Target, the PTS EIIB type-1 domain-containing protein from Arcanobacterium: MAQAHEELTASSIITACGGLDNLAKVDGAISRIEISVHNIAALDIVRLRAMALSLVIQHNKIQLILGAQAQPLLQELALIVNTEPDD

Starting binder, a 116-residue nanobody: EVKLVESGGGLVQPGGSLRLSCAASGSISSFLLIGWYRQTPGKQRDLVADIFSGGPIRYGDSVKGRFTISRDNTKNTVYLQMNSLKPEDTAVYYCYGFARNGDEYWGQGTQVTVSS

Here is the predicted structure of the unmutated complex.
């Protein structure tokens, strides 16, 4: 594509979180995705904030408030990242 | 209620130095992340340097070894020392802060121009 706009996709979320190796676990709720990362200093916070209605970070857990787009993305991310049941 | 105000930009010859300052109207200790981004016309904002509240510092690849970020919490100020400046460093430099509660703050920007 000649002009890349920041799209809200599983791939762009993974990249903005520092790559797949930085993602420990993905959870969520009706309107948000919750990602636990290994190293918060690998986060592209400016990019993450631009993707979401709101971004909250507590320790190594980030919350992306996405509204209606949260559920499809959560399902895709969880399949990519999680290999075990939620703790 | 926090405002970020940049200063120190200007015109400089290649190889020269500048020091940018970002003064915050409130405490910078409340930020998870504070630092500098830059933008050239027609391009997205790129990381120059930032500091996480726990101490980690990041630099953009093109500025490593030439730029140094620092902060003075007593003055609520973040600094960017820019050495060995090159024409590709020409950009508007923005101070950026992100609080743990999700609030983000951008300064208005300061122009840095590196030209003969």
């Amino acid at each position: 594509m000649a002009q890349a706009h920041e799209e809200l996709t599983a791939s762009s979320i993974i990249t903005a979180c520092g790559g797949l190796d930085n993602l420990a676990k993905v959870d969520g709720a009706i309107s948000r995705i919750e990602i636990s990362v290994h190293n918060i200093a690998a986060l592209d916070i400016v990019r993450l904030r631009a993707m979401a209605l709101s971004l909250v970070i507590q320790h190594n857990k980030i919350q992306l408030i996405l509204g209606a787009q949260a559920q499809p993305l959560l399902q895709e991310l969880a399949l990519i990242v999680n290999t075990e049941p939620d703790d | 209620e926090v405002k970020l105000v940049e200063s120190g930009g200007g015109l400089v010859q290649p190889g020269g130095s500048l020091r940018l300052s970002c003064a915050a109207s409130g405490s910078i200790s409340s930020f998870l992340l504070i630092g500098w981004y830059r933008q050239t016309p027609g391009k997205q904002r790129d990381l120059v340097a930032d500091i996480f509240s726990g101490g980690p510092i990041r630099y953009g690849d093109s500025v490593k070894g030439r730029f140094t970020i620092s902060r003075d919490n007593t003055k609520n100020t973040v600094y960017l020392q820019m050495n060995s400046l090159k024409p590709e460093d020409t950009a508007v430099y923005y101070c950026y802060g992100f609080a743990r509660n999700g609030d983000e703050y951008w300064g208005q920007g300061t122009q840095v121009t590196v030209s003969s």

Numbering runs sequentially along each chain, without an antibody scheme. All structures and outcomes here are model predictions; none comes from an experiment.

The site is largely hydrophobic, with the target's helical residues I40, A41, I45, V46 and R49 beside a strand carrying L55, V56 and I57. In the binder's CDR1, L32 rests on target I57 and L33 on target I45. In CDR2, F52 covers target I40, A41 and I45, P56 meets target A41, and R58 hydrogen-bonds to the target backbone. CDR3 sets F98 between helix and strand and E104 against target R49, while binder Y37, Y96 and W106 gather around target V46. Each mutant is made from the baseline, the best design so far.

## Mutant 1: L32P

The binder with L32P is predicted to underperform the baseline badly. The CDR1 leucine lies against target I57, and with proline no reliable complex emerges. Proline shortens the reach and constrains the backbone, either of which could unsettle this contact.

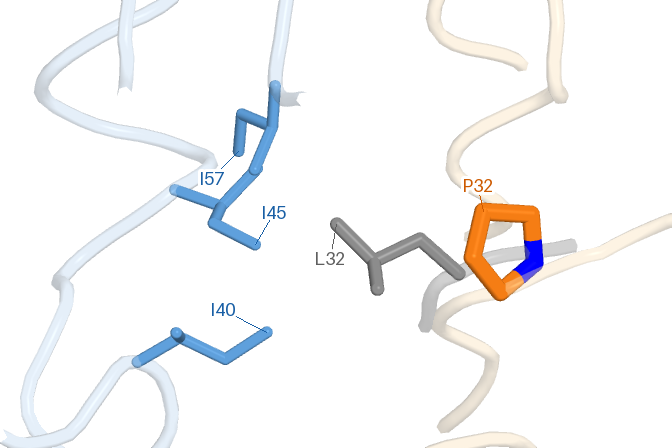
L32P overlaid on the baseline pose near target I40, I45 and I57, with the old side chain gray, the new one orange and target residues blue. These views use one predicted model apiece and draw its polar contacts as dashes; only those that persist from model to model count as bonds in the text.

## Mutant 2: F52L

Given F52L, the model expects greatly diminished binding. The CDR2 ring spans target I40, A41 and I45, whereas the leucine mutant cannot be placed with confidence. Hydrophobicity alone seems insufficient here.

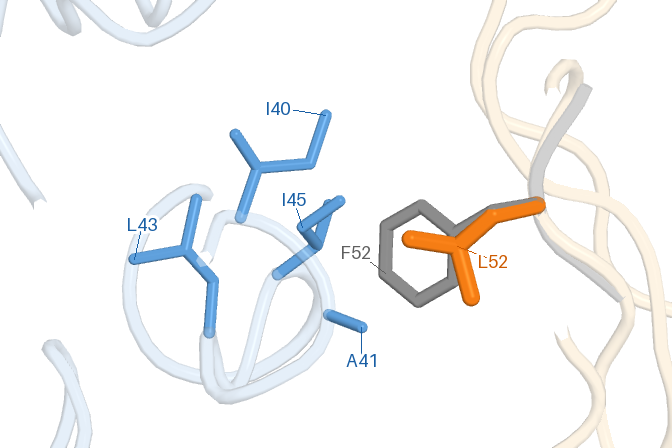
F52L overlaid on the baseline pose, with target I40, A41 and I45.

## Mutant 3: F98I

The predicted effect of F98I on binding is strongly negative. In CDR3, F98 bridges I45 on the target's helix to L55 and I57 on its strand. Isoleucine yields no convincing complex, perhaps because a shorter, branched side chain cannot span that gap.

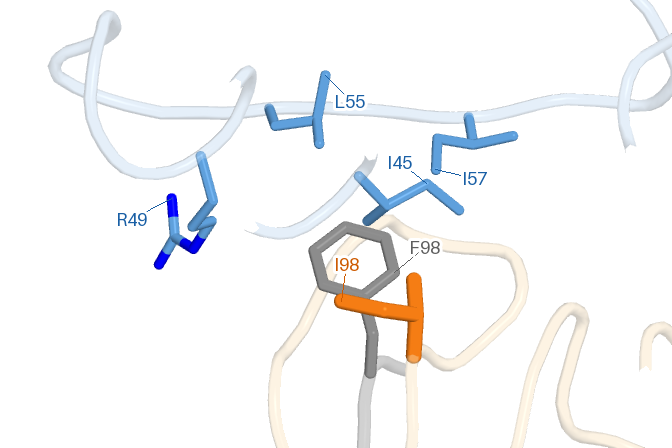
F98I beside target I45, R49, L55 and I57.

## Mutant 4: F52G

The F52G binder is expected to bind far less avidly than the baseline. Glycine removes the side chain covering target I40, A41 and I45, and the docking becomes uncertain. Added flexibility in CDR2 may compound the lost packing.

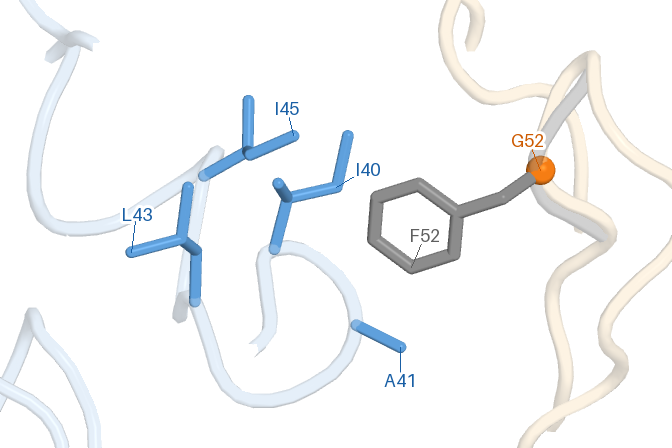
F52G overlaid on the baseline pose, with target I40, A41 and I45.

## Mutant 5: F52Y/R58G

For F52Y/R58G, the model returns severely impaired binding. Tyrosine adds a hydroxyl near target I40, A41 and I45, while glycine removes the arginine that hydrogen-bonds to the backbone of target A41 and L43. No dependable arrangement results, and the effects of these CDR2 mutations cannot be separated.

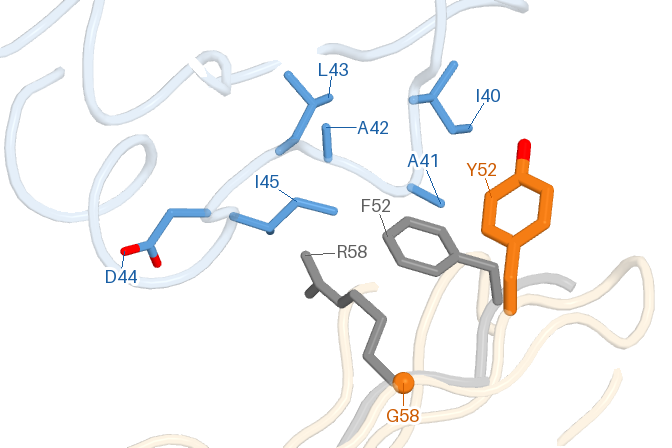
F52Y/R58G overlaid on the baseline pose, with target I40 through I45.

## Mutant 6: L32F/F98M

One would expect L32F/F98M to bind much more weakly than the baseline. It enlarges the side chain facing target I57 and replaces the ring on target I45, L55 and I57 with a flexible chain. Either could explain why the binder's position is now poorly defined.

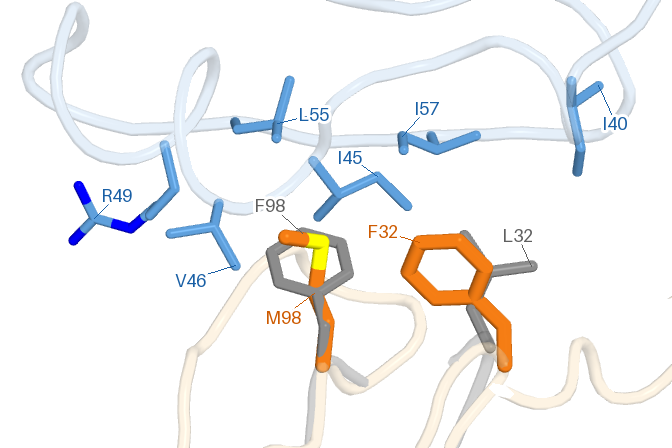
L32F/F98M overlaid on the baseline pose, with target I45, L55 and I57.

## Mutant 7: L32W

The binder with L32W is predicted to fall far short of the baseline. Leucine fits against target I57, but tryptophan leaves no trustworthy interface. Taken with proline, this suggests that the position depends on leucine's size and shape.

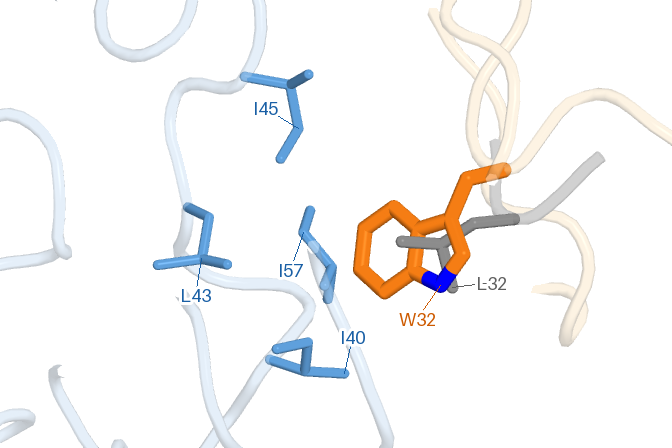
L32W beside target I40, L43, I45 and I57.

## Mutant 8: F98Y

Given F98Y, the model expects sharply diminished binding. The ring survives, yet the complex is no longer well defined. Plausibly, the nonpolar surface of target I45, L55 and I57 offers the added hydroxyl neither room nor a partner.

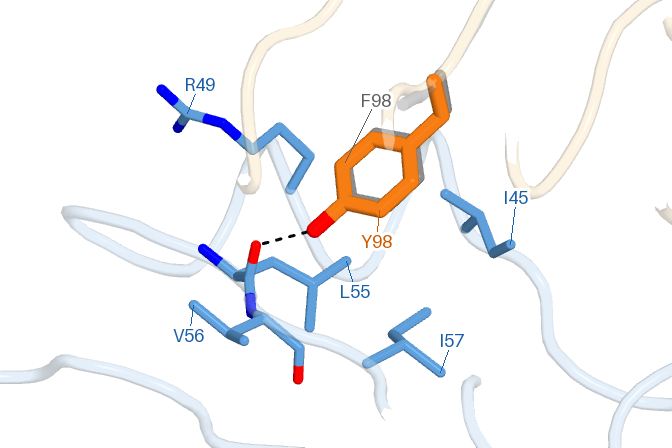
F98Y beside target I45, R49, L55 and I57.

## Mutant 9: R100S

The computed effect of R100S on binding is positive. The CDR3 arginine only grazes target I57, whereas serine makes a main-chain hydrogen bond with that residue's backbone. The smaller side chain may let the loop approach the strand. R100S joins the baseline.

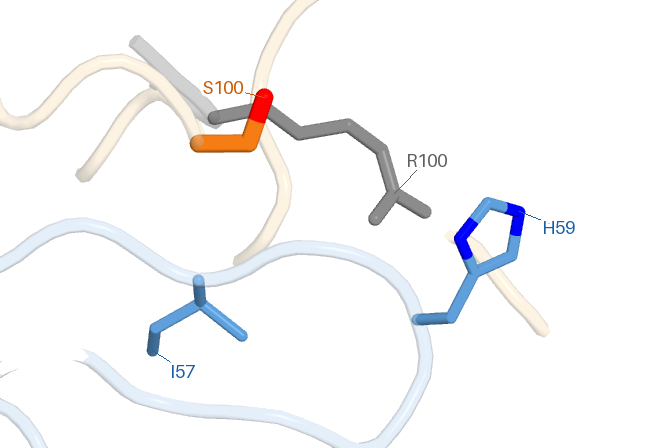
R100S beside target I57 and H59.

## Mutant 10: F52I

The F52I binder is expected to bind less avidly than the new baseline. Isoleucine keeps the contact with target A41 but loses those with target I40 and I45. That smaller footprint probably accounts for the decline, and the baseline keeps F52.

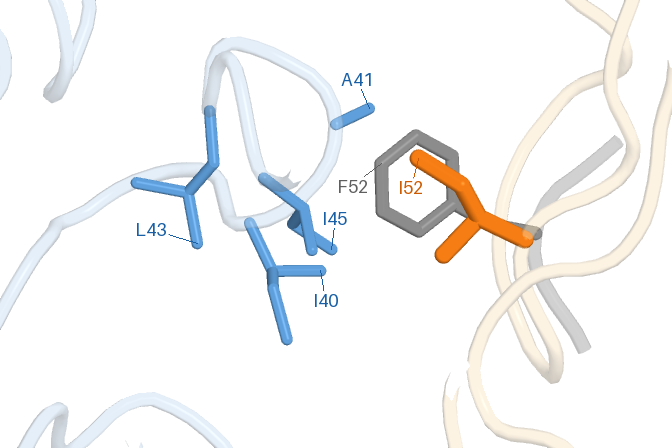
F52I beside target I40, A41, L43 and I45.

## Mutant 11: L32R/L33Y

For L32R/L33Y, the model reports heavily impaired binding. These CDR1 leucines meet target I57 and I45, respectively, and the mutant has no clear docking. A charge against a nonpolar surface or a bulky ring in a tight space could be responsible.

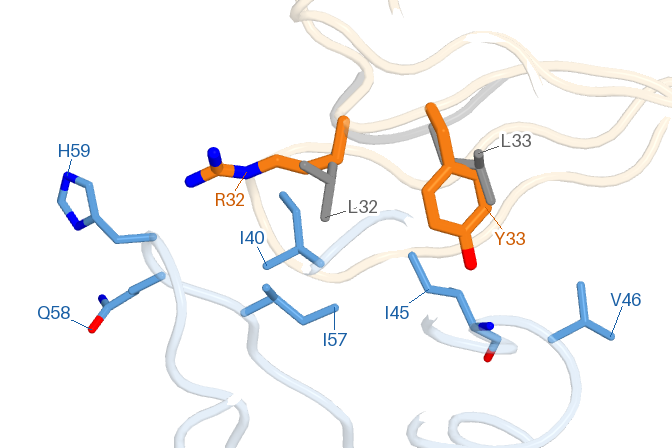
L32R/L33Y overlaid on the baseline pose, with target I45, I57 and H59.

## Mutant 12: F98S

One would expect F98S to bind far more weakly than the baseline. Small, polar serine presumably leaves a hollow where the ring meets target I45, L55 and I57, and the model cannot settle on a complex.

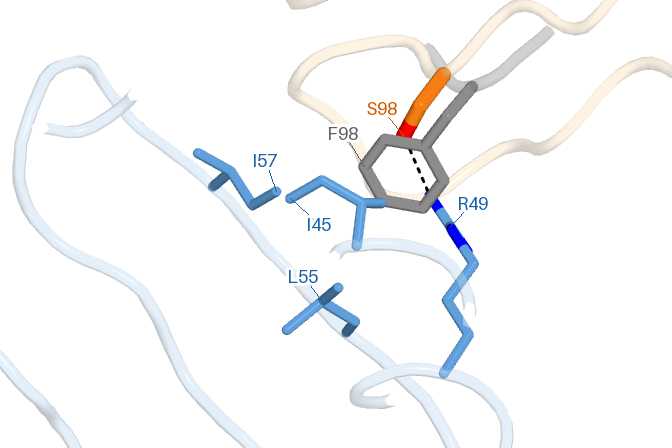
F98S beside target I45, R49, L55 and I57.

## Mutant 13: F98L

The binder with F98L is predicted to trail the baseline by a wide margin. Leucine is nonpolar, like target I45, L55 and I57, yet gives no credible placement. Together, the substitutions at binder position 98 point to a need for a flat, wholly nonpolar ring.

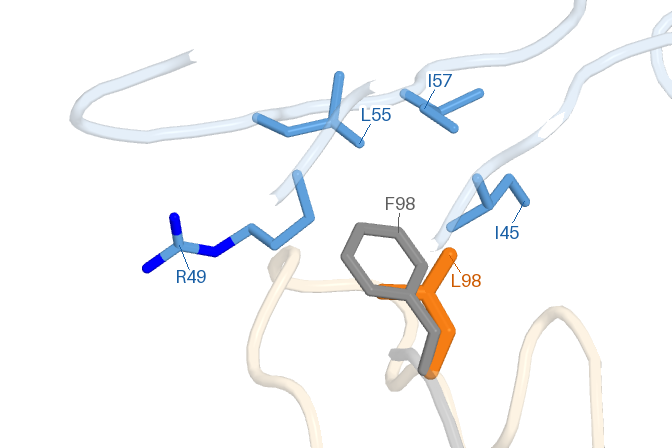
F98L overlaid on the baseline pose, with target I45, L55 and I57.

## Mutant 14: L33F/N101G

Given L33F/N101G, the model expects much poorer binding. Binder L33 sits on target I45, while N101 in CDR3 only brushes target L55 and V56. The mutant's interface is unresolved, which could reflect crowding by phenylalanine, a looser loop with glycine, or both.

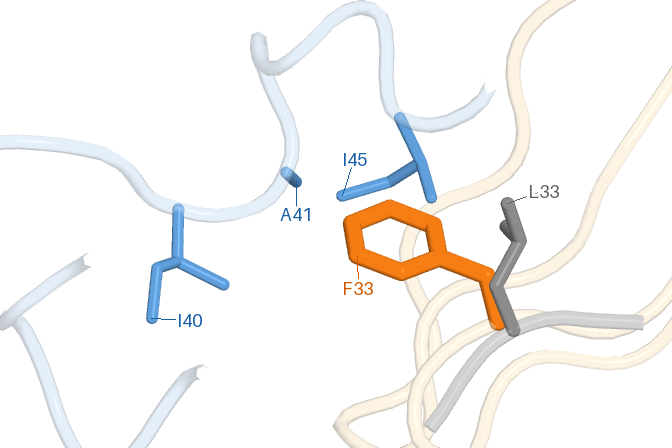
L33F beside target I40, A41 and I45.

## Mutant 15: F52Q/R58N

The modelled effect of F52Q/R58N on binding is strongly negative. Glutamine brings a polar amide to target I40, A41 and I45, and asparagine may be too short to reach the backbone of target A41 and L43. The binding geometry becomes uncertain, and neither mutation can be singled out.

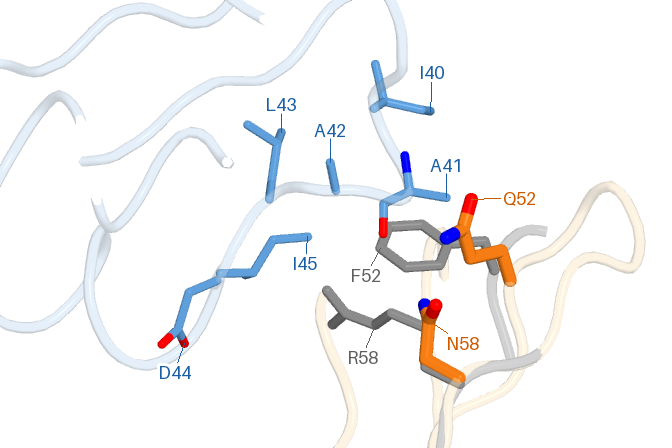
F52Q/R58N overlaid on the baseline pose, with target I40 through I45.

## Mutant 16: F52I/A99K

The F52I/A99K binder is expected to bind more avidly than the baseline. Binder I52 again touches only target A41, and CDR3 position 99 has no persistent target contact as either alanine or lysine. Nearby, however, binder G102 gains a backbone-to-backbone hydrogen bond with target L55.

Since F52I alone is unfavorable on this same baseline, the gain traces to A99K, at least alongside I52. Lysine may act indirectly, shifting CDR3 toward the strand. Both mutations carry forward.

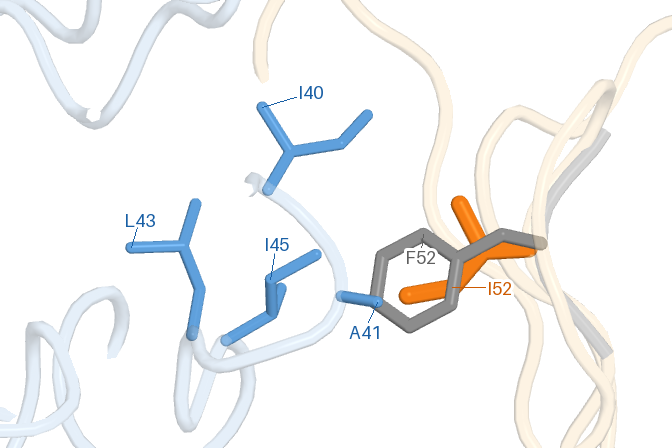
F52I with target I40, A41, L43 and I45.

## Mutant 17: Y96L

For Y96L, the model gives greatly impaired binding. At the base of CDR3, Y96 presses against target V46 along with binder Y37 and W106. Leucine produces no reliable docking, possibly because it leaves a gap in this aromatic cluster.

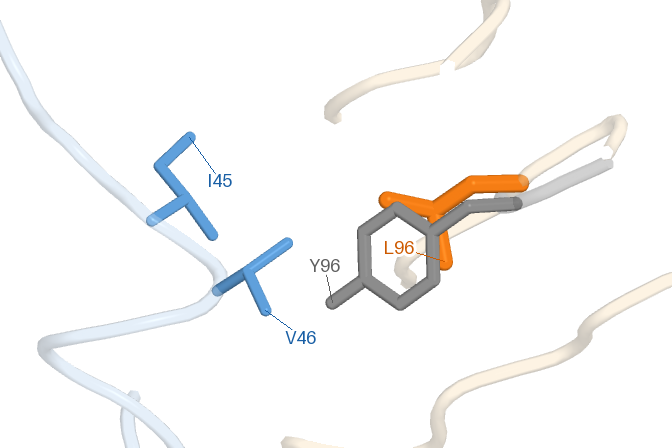
Y96L beside target I45 and V46.

## Mutant 18: L33I

One would expect L33I to bind more weakly than the baseline. Both isomers contact target I45 from CDR1, so the contacts do not explain the loss. Branching closer to the backbone may simply fit less well.

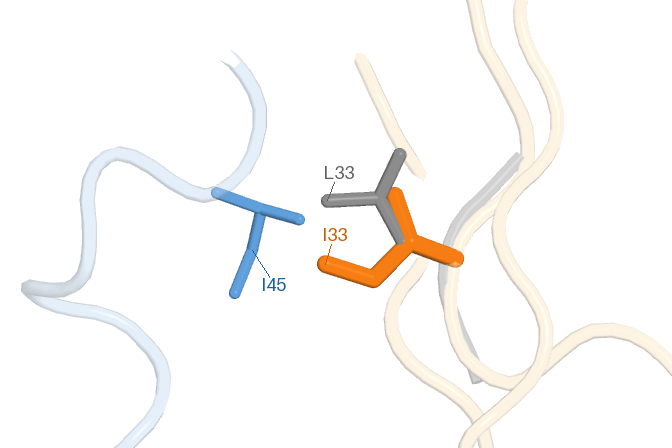
L33I beside target I45.

## Mutant 19: P56T

The binder with P56T is predicted to outbind the baseline. Threonine retains proline's contact with target A41, while binder S53 now meets target I40 and framework Q44 reaches target A4. Releasing proline's constraint may let CDR2 and the wider domain settle differently. P56T is kept.

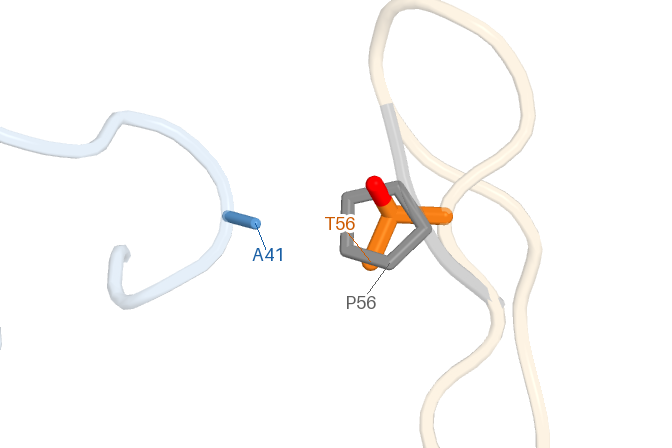
P56T beside target A41.

## The final design

The best design overall carries F52I/P56T/A99K/R100S: EVKLVESGGGLVQPGGSLRLSCAASGSISSFLLIGWYRQTPGKQRDLVADIISGGTIRYGDSVKGRFTISRDNTKNTVYLQMNSLKPEDTAVYYCYGFKSNGDEYWGQGTQVTVSS

Its predicted binding is far better than that of the starting nanobody, with moderate confidence in the modelled interface.

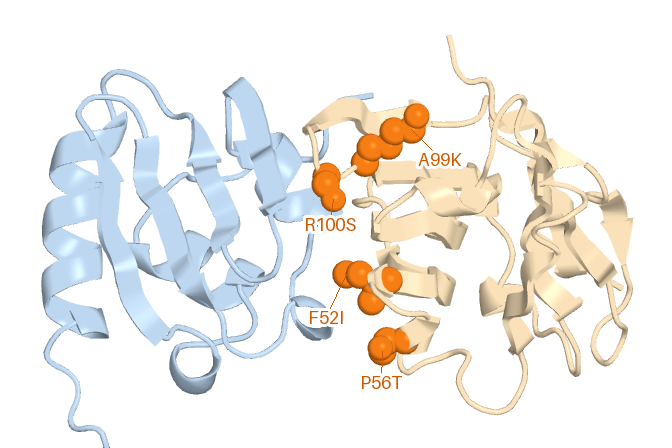
The whole final complex, with the target pale blue, the binder pale orange and side chains that differ from the start as orange spheres.

## What this target wants

The predictions favor closely fitted nonpolar side chains at the center: binder F98 across target I45, L55 and I57, binder L32 and L33 against target I57 and I45, and binder Y96 on target V46, supported by the untested framework residues Y37 and W106. They disfavor even conservative replacements such as F98Y, F98L and L33I, as well as proline or tryptophan at binder position 32 and leucine at 96.

Around that core, they favor a CDR3 that hydrogen-bonds through its backbone to target I57 and L55, as seen with serine at 100 and lysine at 99. In CDR2, threonine is preferred over proline at 56, and position 52 takes phenylalanine, or isoleucine when A99K offsets the cost, while leucine and glycine fare poorly. Binder R58 looks worth keeping for its hydrogen bonds to the backbone of target A41 and L43, although it is never mutated alone.